# Mutating a nanobody against UspA

The target is the universal stress protein UspA from Brevibacterium. All structures and binding outcomes here are computed, and none has been measured.

Target sequence: MTILIGYLPAPEGEAALRAGFAEAKLRSSAAVVINSQRRGSSGAPTEIGEDEIKRIVELGKESDVEVEVLQPDHEDDLPGTLNDLAVEYEAQLIVIGLRKRSAIGKFILGSQAQRILLEAEVPVLTAKA

Starting nanobody, numbered sequentially along the chain: AVQLQASGGGFVQPGGSLRLSCAASGFITEKSTLGWFRQAPGKEREFVSSIRWNDGSTNYADSVKGRFTISRDNSKNTVYLQMNSLRAEDTATYYCAKLLRYGGRLRPQYWGQGTQVTVSS

Predicted structure:
């Protein structure tokens, strides 16, 4: 059994990791951390390097969660990529992070987060940064 | 990170056999797909065979079907390619890869170092 964790090197990505690993531990599940890329545009600074991958794996190990990190190319369809990976890994859950935007404490759904919530074929857990 | 280490290449006469091994370091989920590709000099890397870790389901390129057998040993995190009835056109560097199915395609995610197979009289 597995869960998928959407990760970017940002506070909302860190929130997703920690909530995802806690959830994976409760479910006795492995975690698949997805640092997805978009190759059809100029390079994005969202790609993580080997040192960050090692940190993520160690963070999972501290929670007794085995972790695999993937960096697929989602092109223009991140929710579709996540659904395909959920099928491939027989995942029971997708975990994503939300960021806090305004001085009045609102959380803002970006367009990708909205699409994931609407299009996901498995439950989605959101973690607040 | 997961690293893939291919080994077992060598020189063999036509009609001979070799067995390649691909050891994965680090964690691979039970749903992973591992596979073999090969590249002859001056040609593009081509798919040879794949195996899904959990259920052992396999695929083969037409050019190797019936001669090559892919298998796995989950206790050793290792995939094998048994190559029988080798021909000169099987001469290539063989690469192990982690494969991922999305966007309607089976895509290599990362590669191991290659091992050379040379079939010559």
């Amino acid at each position: 059994m597995t869960i998928l964790i959407g990760y970017l090197p940002a506070p909302e990505g860190e929130a997703a990791l920690r909530a995802g690993f806690a959830e994976a531990k409760l479910r006795s599940s492995a975690a698949v951390v997805i640092n997805s890329q978009r190759r059809g545009s100029s390079g994005a600074p969202t790609e993580i390097g080997e040192d960050e991958i090692k940190r993520i794996v160690e963070l999972g190990k501290e929670s007794d969660v085995e972790v695999e990190v993937l960096q697929p190319d989602h092109e223009d369809d991140l929710p579709g990529t996540l659904n395909d990976l959920a099928v491939e890994y027989e995942a029971q859950l997708i975990v994503i992070g939300l960021r806090k935007r305004s001085a009045i404490g609102k959380f803002i759904l970006g367009s990708q987060a909205q699409r994931i919530l609407l299009e996901a074929e498995v439950p989605v857990l959101t973690a607040k940064a | 990170a997961v690293q893939l280490q291919a080994s077992g290449g060598g020189f063999v006469q036509p009609g001979g056999s070799l067995r390649l091994s691909c050891a994965a370091s680090g964690f691979i989920t039970e749903k992973s797909t591992l596979g073999w590709f090969r590249q002859a000099p001056g040609k593009e890397r081509e798919f040879v065979s794949s195996i899904r870790w959990n259920d052992g389901s396999t695929n083969y390129a037409d050019s190797v079907k019936g001669r090559f057998t892919i298998s796995r040993d989950n206790s050793k995190n290792t995939v094998y390619l048994q190559m029988n009835s080798l021909r000169a056109e099987d001469t290539a560097t063989y690469y192990c890869a982690k494969l991922l199915r999305y966007g309607g395609r089976l895509r290599p995610q990362y590669w191991g170092q290659g091992t050379q197979v040379t079939v010559s009289s």

The nanobody sits across an acidic surface with exposed hydrophobic patches. In CDR1, F27 rests on target A30, E66 and V67, and K31 pairs with target E90. R52 in CDR2 forms a salt bridge with target E88. In CDR3, L100 lies against target L70, L85 and Y89, Y102 covers target P72, T81, D84 and L85, and K98 and R107 pair with target E68 and E75, respectively.

Each candidate is made from the best design so far, the incumbent, and compared with it.

## F27N and R52D

These mutations replace the ring lying on target A30, E66 and V67 and the arginine paired with target E88. Predicted binding is reduced.

N27 only grazes target A30 and E68, and D52 has no lasting contact. Lost packing and an added acid near an acidic surface could both contribute.

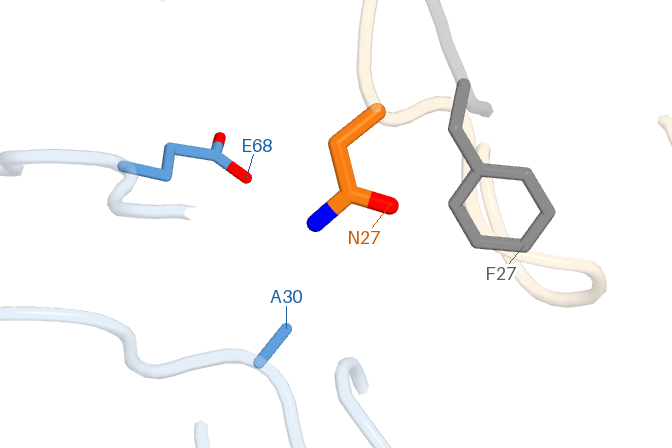
F27N by target A30 and E68, with the old binder overlaid on the new pose, the old side chain gray, the new orange and target residues blue. Each close-up shows one of several predicted models, with close polar atoms joined by dashes; the discussion ignores those that don't recur across predictions.

## Q109Y

Q109 in CDR3 only brushes target L70, Q71 and P72. With tyrosine, the modelled interface improves, and this candidate becomes the incumbent.

Y109 lies against target L70 and Q71 and hydrogen-bonds to the Q71 backbone. The broad ring probably uses surface that glutamine left open, outweighing two salt bridges lost elsewhere.

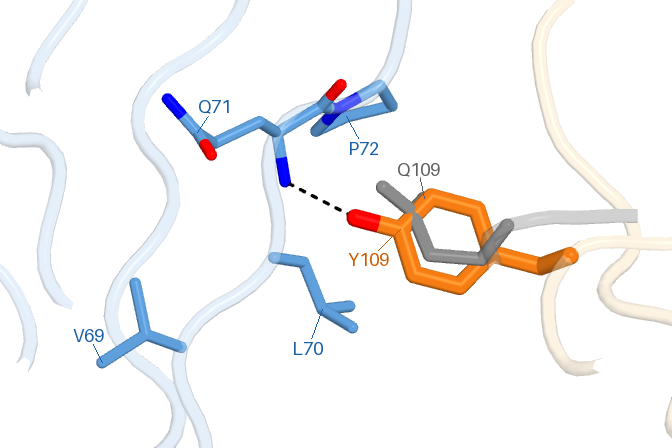
Q109Y beside target V69, L70, Q71 and P72.

## E30R, Y102S and Y110F

Binder E30 has no stable contact, Y102 covers target P72, T81 and L85, and Y110 hydrogen-bonds to target E68 while touching L70. The modelled interface deteriorates sharply.

R30 pairs with target E90 and S102 bonds to target D84, but F110 loses the hydrogen bond and the pose shifts. Binder L100 leaves target L70 and Y89, suggesting that lost packing outweighs the polar gains.

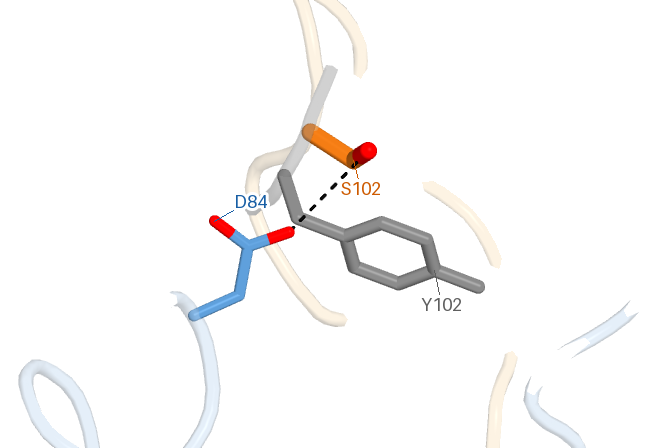
Y102S by target D84, with the old binder overlaid on the new pose.

## E30R, N54E and T58S

None of these three binder residues holds a steady contact with the target. Predicted binding is improved, and all three mutations carry forward.

R30 leans on target E90 and forms a salt bridge, while E54 and S58 stay out of contact. Turning an acid into a base near E90 is the likeliest cause, though it is not tested alone.

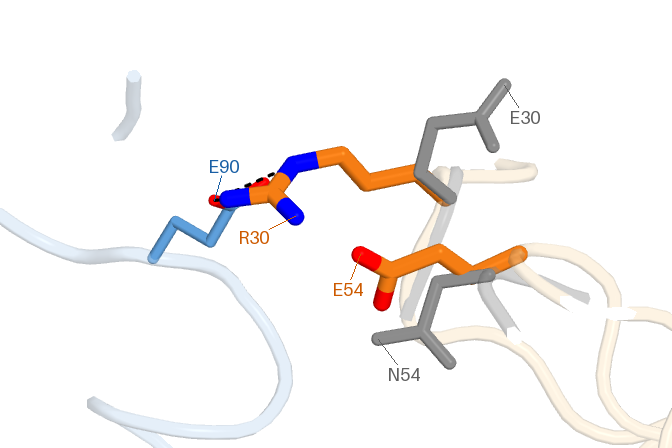
E30R and N54E, shown with target E90.

## Y102S

Serine alone now replaces the ring covering target P72, T81 and L85. Predicted binding is greatly reduced.

S102 hydrogen-bonds to target D84, but the nanobody again shifts, pulling its L100 off target L70 and Y89. A small polar group may favor a competing, poorer arrangement.

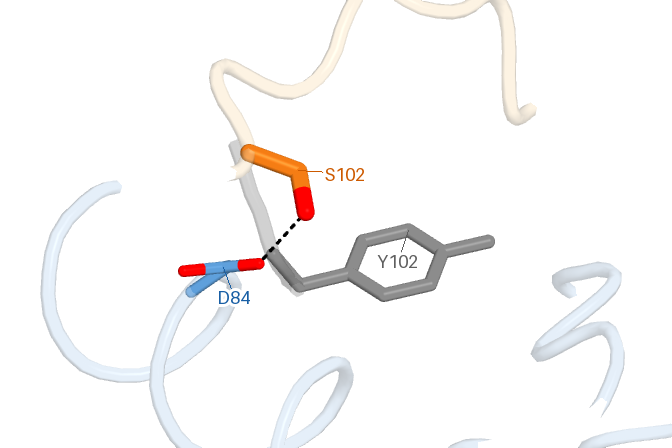
Y102S near target D84, with the old binder superposed on the new pose.

## K31Y

Binder K31 rests against target E90. On changing it to tyrosine, the modelled interface deteriorates.

Y31 still touches E90, and a hydrogen bond to target E88 is gained at binder T29 while another is lost at R101. These contacts explain little, but losing positive charge beside an acid may matter.

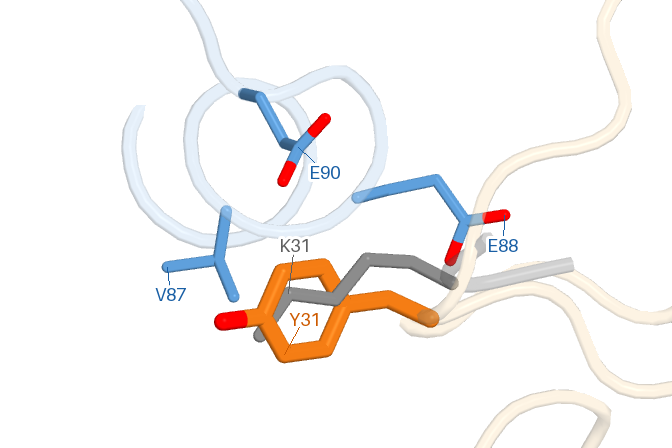
K31Y beside target V87, E88 and E90.

## F27V, Y109S and Y110N

Binder F27 spans target A30, V32, E66, E68 and Y89, while the two tyrosines share target L70 and bond to Q71 and E68. The result is a large reduction in predicted binding.

V27 keeps part of its patch and gains a backbone hydrogen bond to target E68, but S109 and N110 hardly reach the surface. Removing three rings probably costs too much packing.

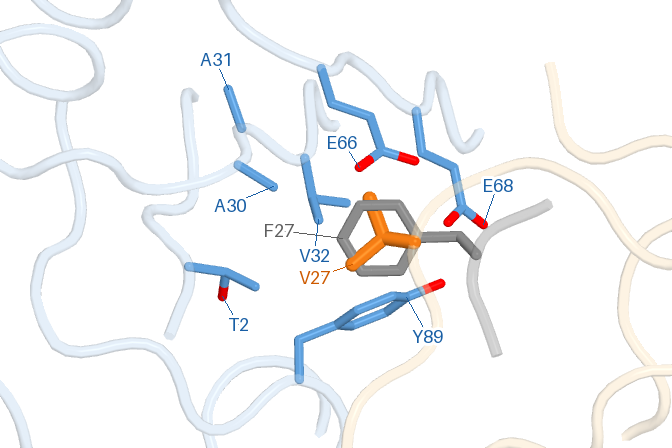
F27V among target A30, V32, E66, E68 and Y89.

## R30K, K31N and G104H

Binder R30 and K31 both touch target E90, and the G104 backbone bonds to target D84. Here the modelled interface deteriorates badly.

K30 loses the salt bridge, N31 turns to target V87 and E88, and H104 finds no steady partner. The pose shifts, plausibly because anchors in two loops loosen together.

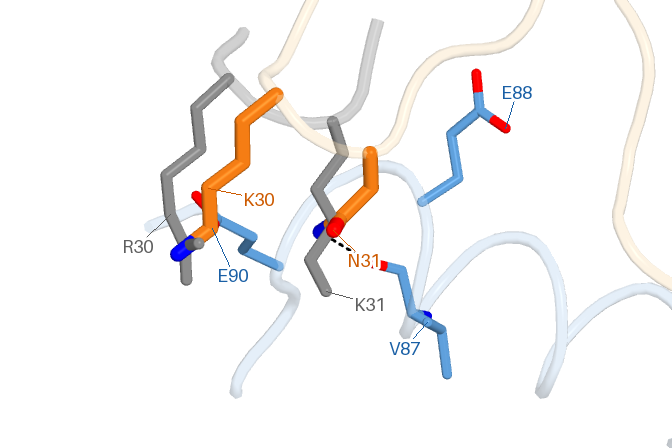
K31N and R30K near target V87, E88 and E90.

## F27E, R107Y and Y110N

Binder F27 covers the patch around target V32, R107 pairs with target D73 close to the like-charged R39, and Y110 holds target E68 and L70. Predicted binding falls steeply.

No reliable placement emerges, so new contacts cannot be read. One likely problem is putting glutamate on a partly hydrophobic patch bordered by acids.

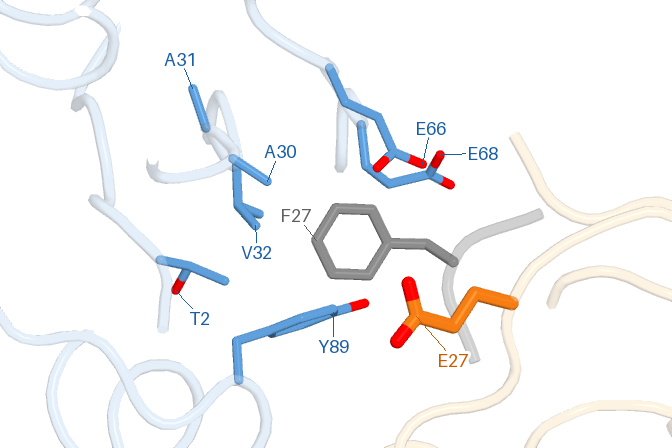
F27E laid onto the earlier design's pose, near target A30, V32, E66, E68 and Y89.

## W53L, S58T and Y109Q

Binder W53 and S58 make no lasting contact, whereas Y109 engages target L70 and Q71. This candidate reduces predicted binding.

L53 and T58 remain uninvolved, and Q109 keeps target L70 but loses Q71. Undoing the earlier tyrosine gain is the simplest explanation.

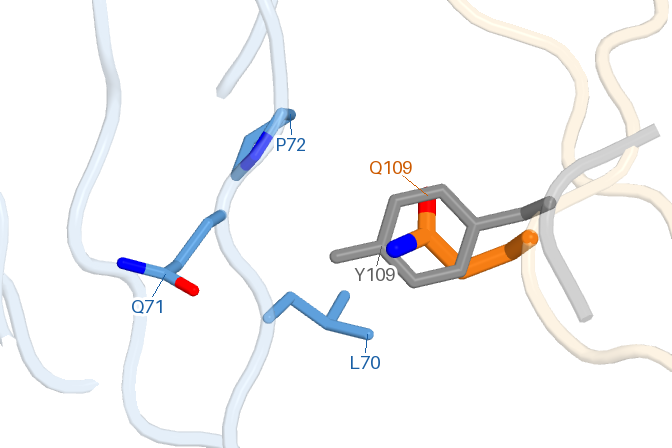
Y109Q beside target L70, Q71 and P72.

## K31Y and Y109Q

This pair replaces the lysine on target E90 and the tyrosine on target L70 and Q71. The modelled interface deteriorates markedly.

Y31 touches target V87 and E90, while Q109 merely skims target Q71 and P72. The loss exceeds that of K31Y alone, supporting the value of Y109.

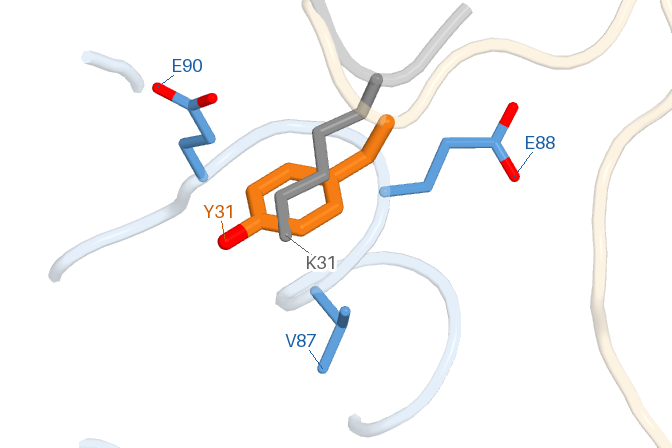
K31Y with target V87, E88 and E90.

## G103Q

Binder G103 hydrogen-bonds to target D84 through its backbone. With glutamine, predicted binding is reduced.

Q103 keeps that bond and adds contacts with target H74, E75 and T81. However, binder Y102 loses target T81 and binder G104 loses its bond to target D84, so the new side chain may disturb its neighbors.

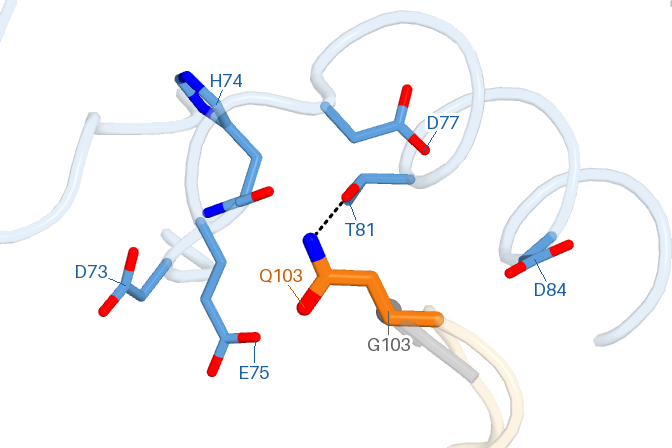
G103Q among target H74, E75, T81 and D84.

## Y110R

Binder Y110 lies on target E68 and L70 and hydrogen-bonds to E68. The modelled interface deteriorates with arginine.

R110 bonds to the backbone of target V69 and forms no salt bridge with E68. A positive charge apparently cannot replace the fit of the ring and its hydroxyl.

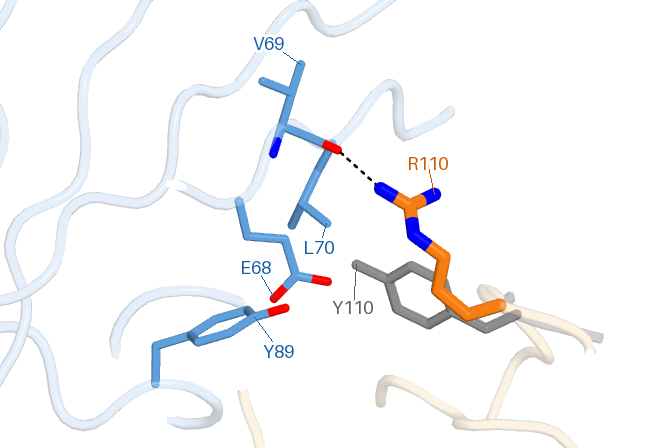
Y110R near target E68, V69, L70 and Y89.

## Y102K

Lysine takes the place of the ring on target P72, T81 and L85. Predicted binding is strongly reduced.

K102 only grazes target D77 and D84, the pose shifts, and binder L100 leaves target L70. As with serine, a polar side chain seems drawn toward nearby acids and away from the hydrophobic patch.

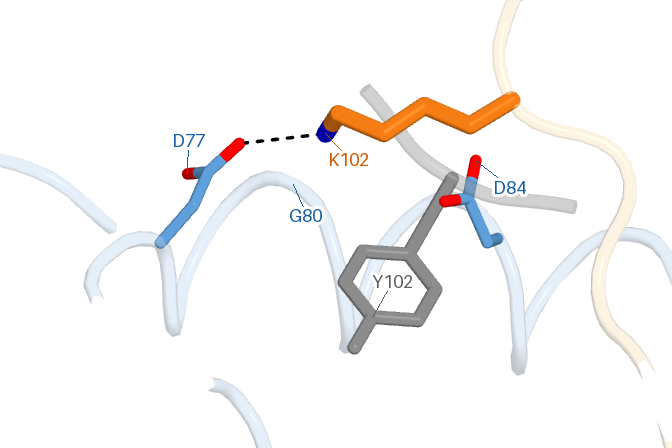
Y102K near target D77, G80 and D84, with the old binder overlaid on the new pose.

## Y102L

The same tyrosine, on target P72, T81 and L85, becomes leucine. The modelled interface deteriorates, though less than with serine or lysine.

L102 retains target P72 and L85, probably because it is nonpolar. It loses T81, however, and binder R107 loses its salt bridge with target D73.

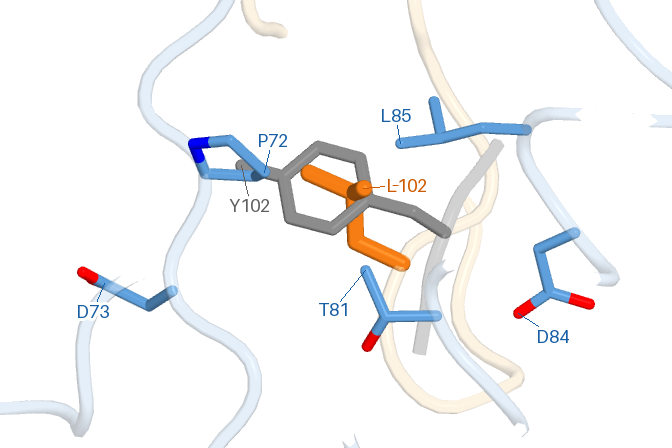
Y102L among target P72, D73, T81, D84 and L85.

## W53L and Y102A

Binder W53 has no steady partner, and Y102 covers target P72, T81 and L85. The modelled interface improves, making this candidate the incumbent.

L53 stays out of contact, and A102 only brushes target P72, D73 and T81. Binder T29 gains target E88 and Y89, and K31 gains target V87, although some other contacts lapse. A small nonpolar residue may let the loops resettle, but its effect cannot be separated from that of W53L.

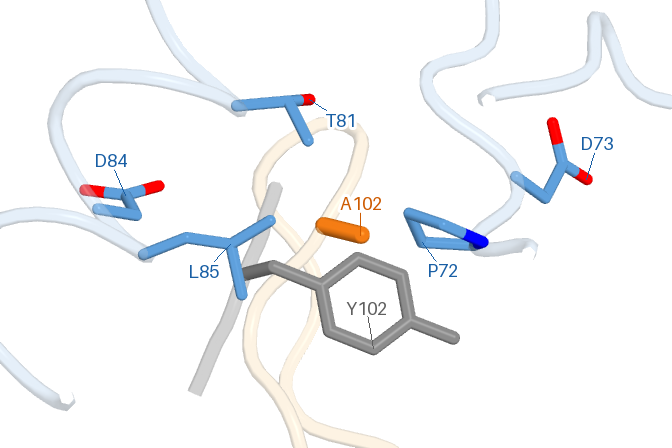
Y102A among target P72, D73, T81, D84 and L85.

## The resulting design

The best design carries E30R, W53L, N54E, T58S, Y102A and Q109Y. Its predicted binding is greatly improved over the start, and its interface is confidently modelled.

Final sequence: AVQLQASGGGFVQPGGSLRLSCAASGFITRKSTLGWFRQAPGKEREFVSSIRLEDGSSNYADSVKGRFTISRDNSKNTVYLQMNSLRAEDTATYYCAKLLRAGGRLRPYYWGQGTQVTVSS

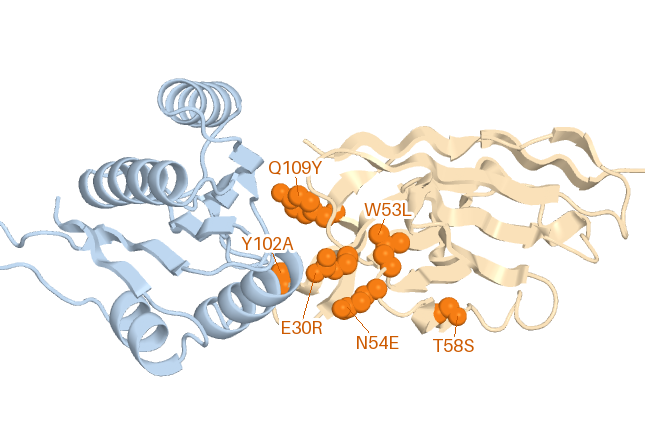
The final complex, with the target pale blue, the binder pale orange and side chains that differ from the start as orange spheres.

## What this target wants from a binder

The predictions favor aromatic rings along the target's exposed strands: binder F27 around target V32, Y109 on target L70 and Q71, and Y110 on target E68 and L70. Binder L100, never mutated here, supplies hydrophobic contact with target L70, L85 and Y89, and it loses part of this in every shifted pose.

They also favor well-placed positive charge. Binder R30 pairs with target E90, K98 with target E88, and R105 and R107 with the target's D73–E75 loop, while lysine outperforms tyrosine at binder position 31.

In CDR3, the predictions favor glycine at 103 and, less certainly, at 104. At 102, alanine together with W53L does best, and tyrosine beats leucine. They argue against serine or lysine at 102, against stripping the rings at 27, 109 and 110, and against gaining contacts at one residue at the expense of its neighbors.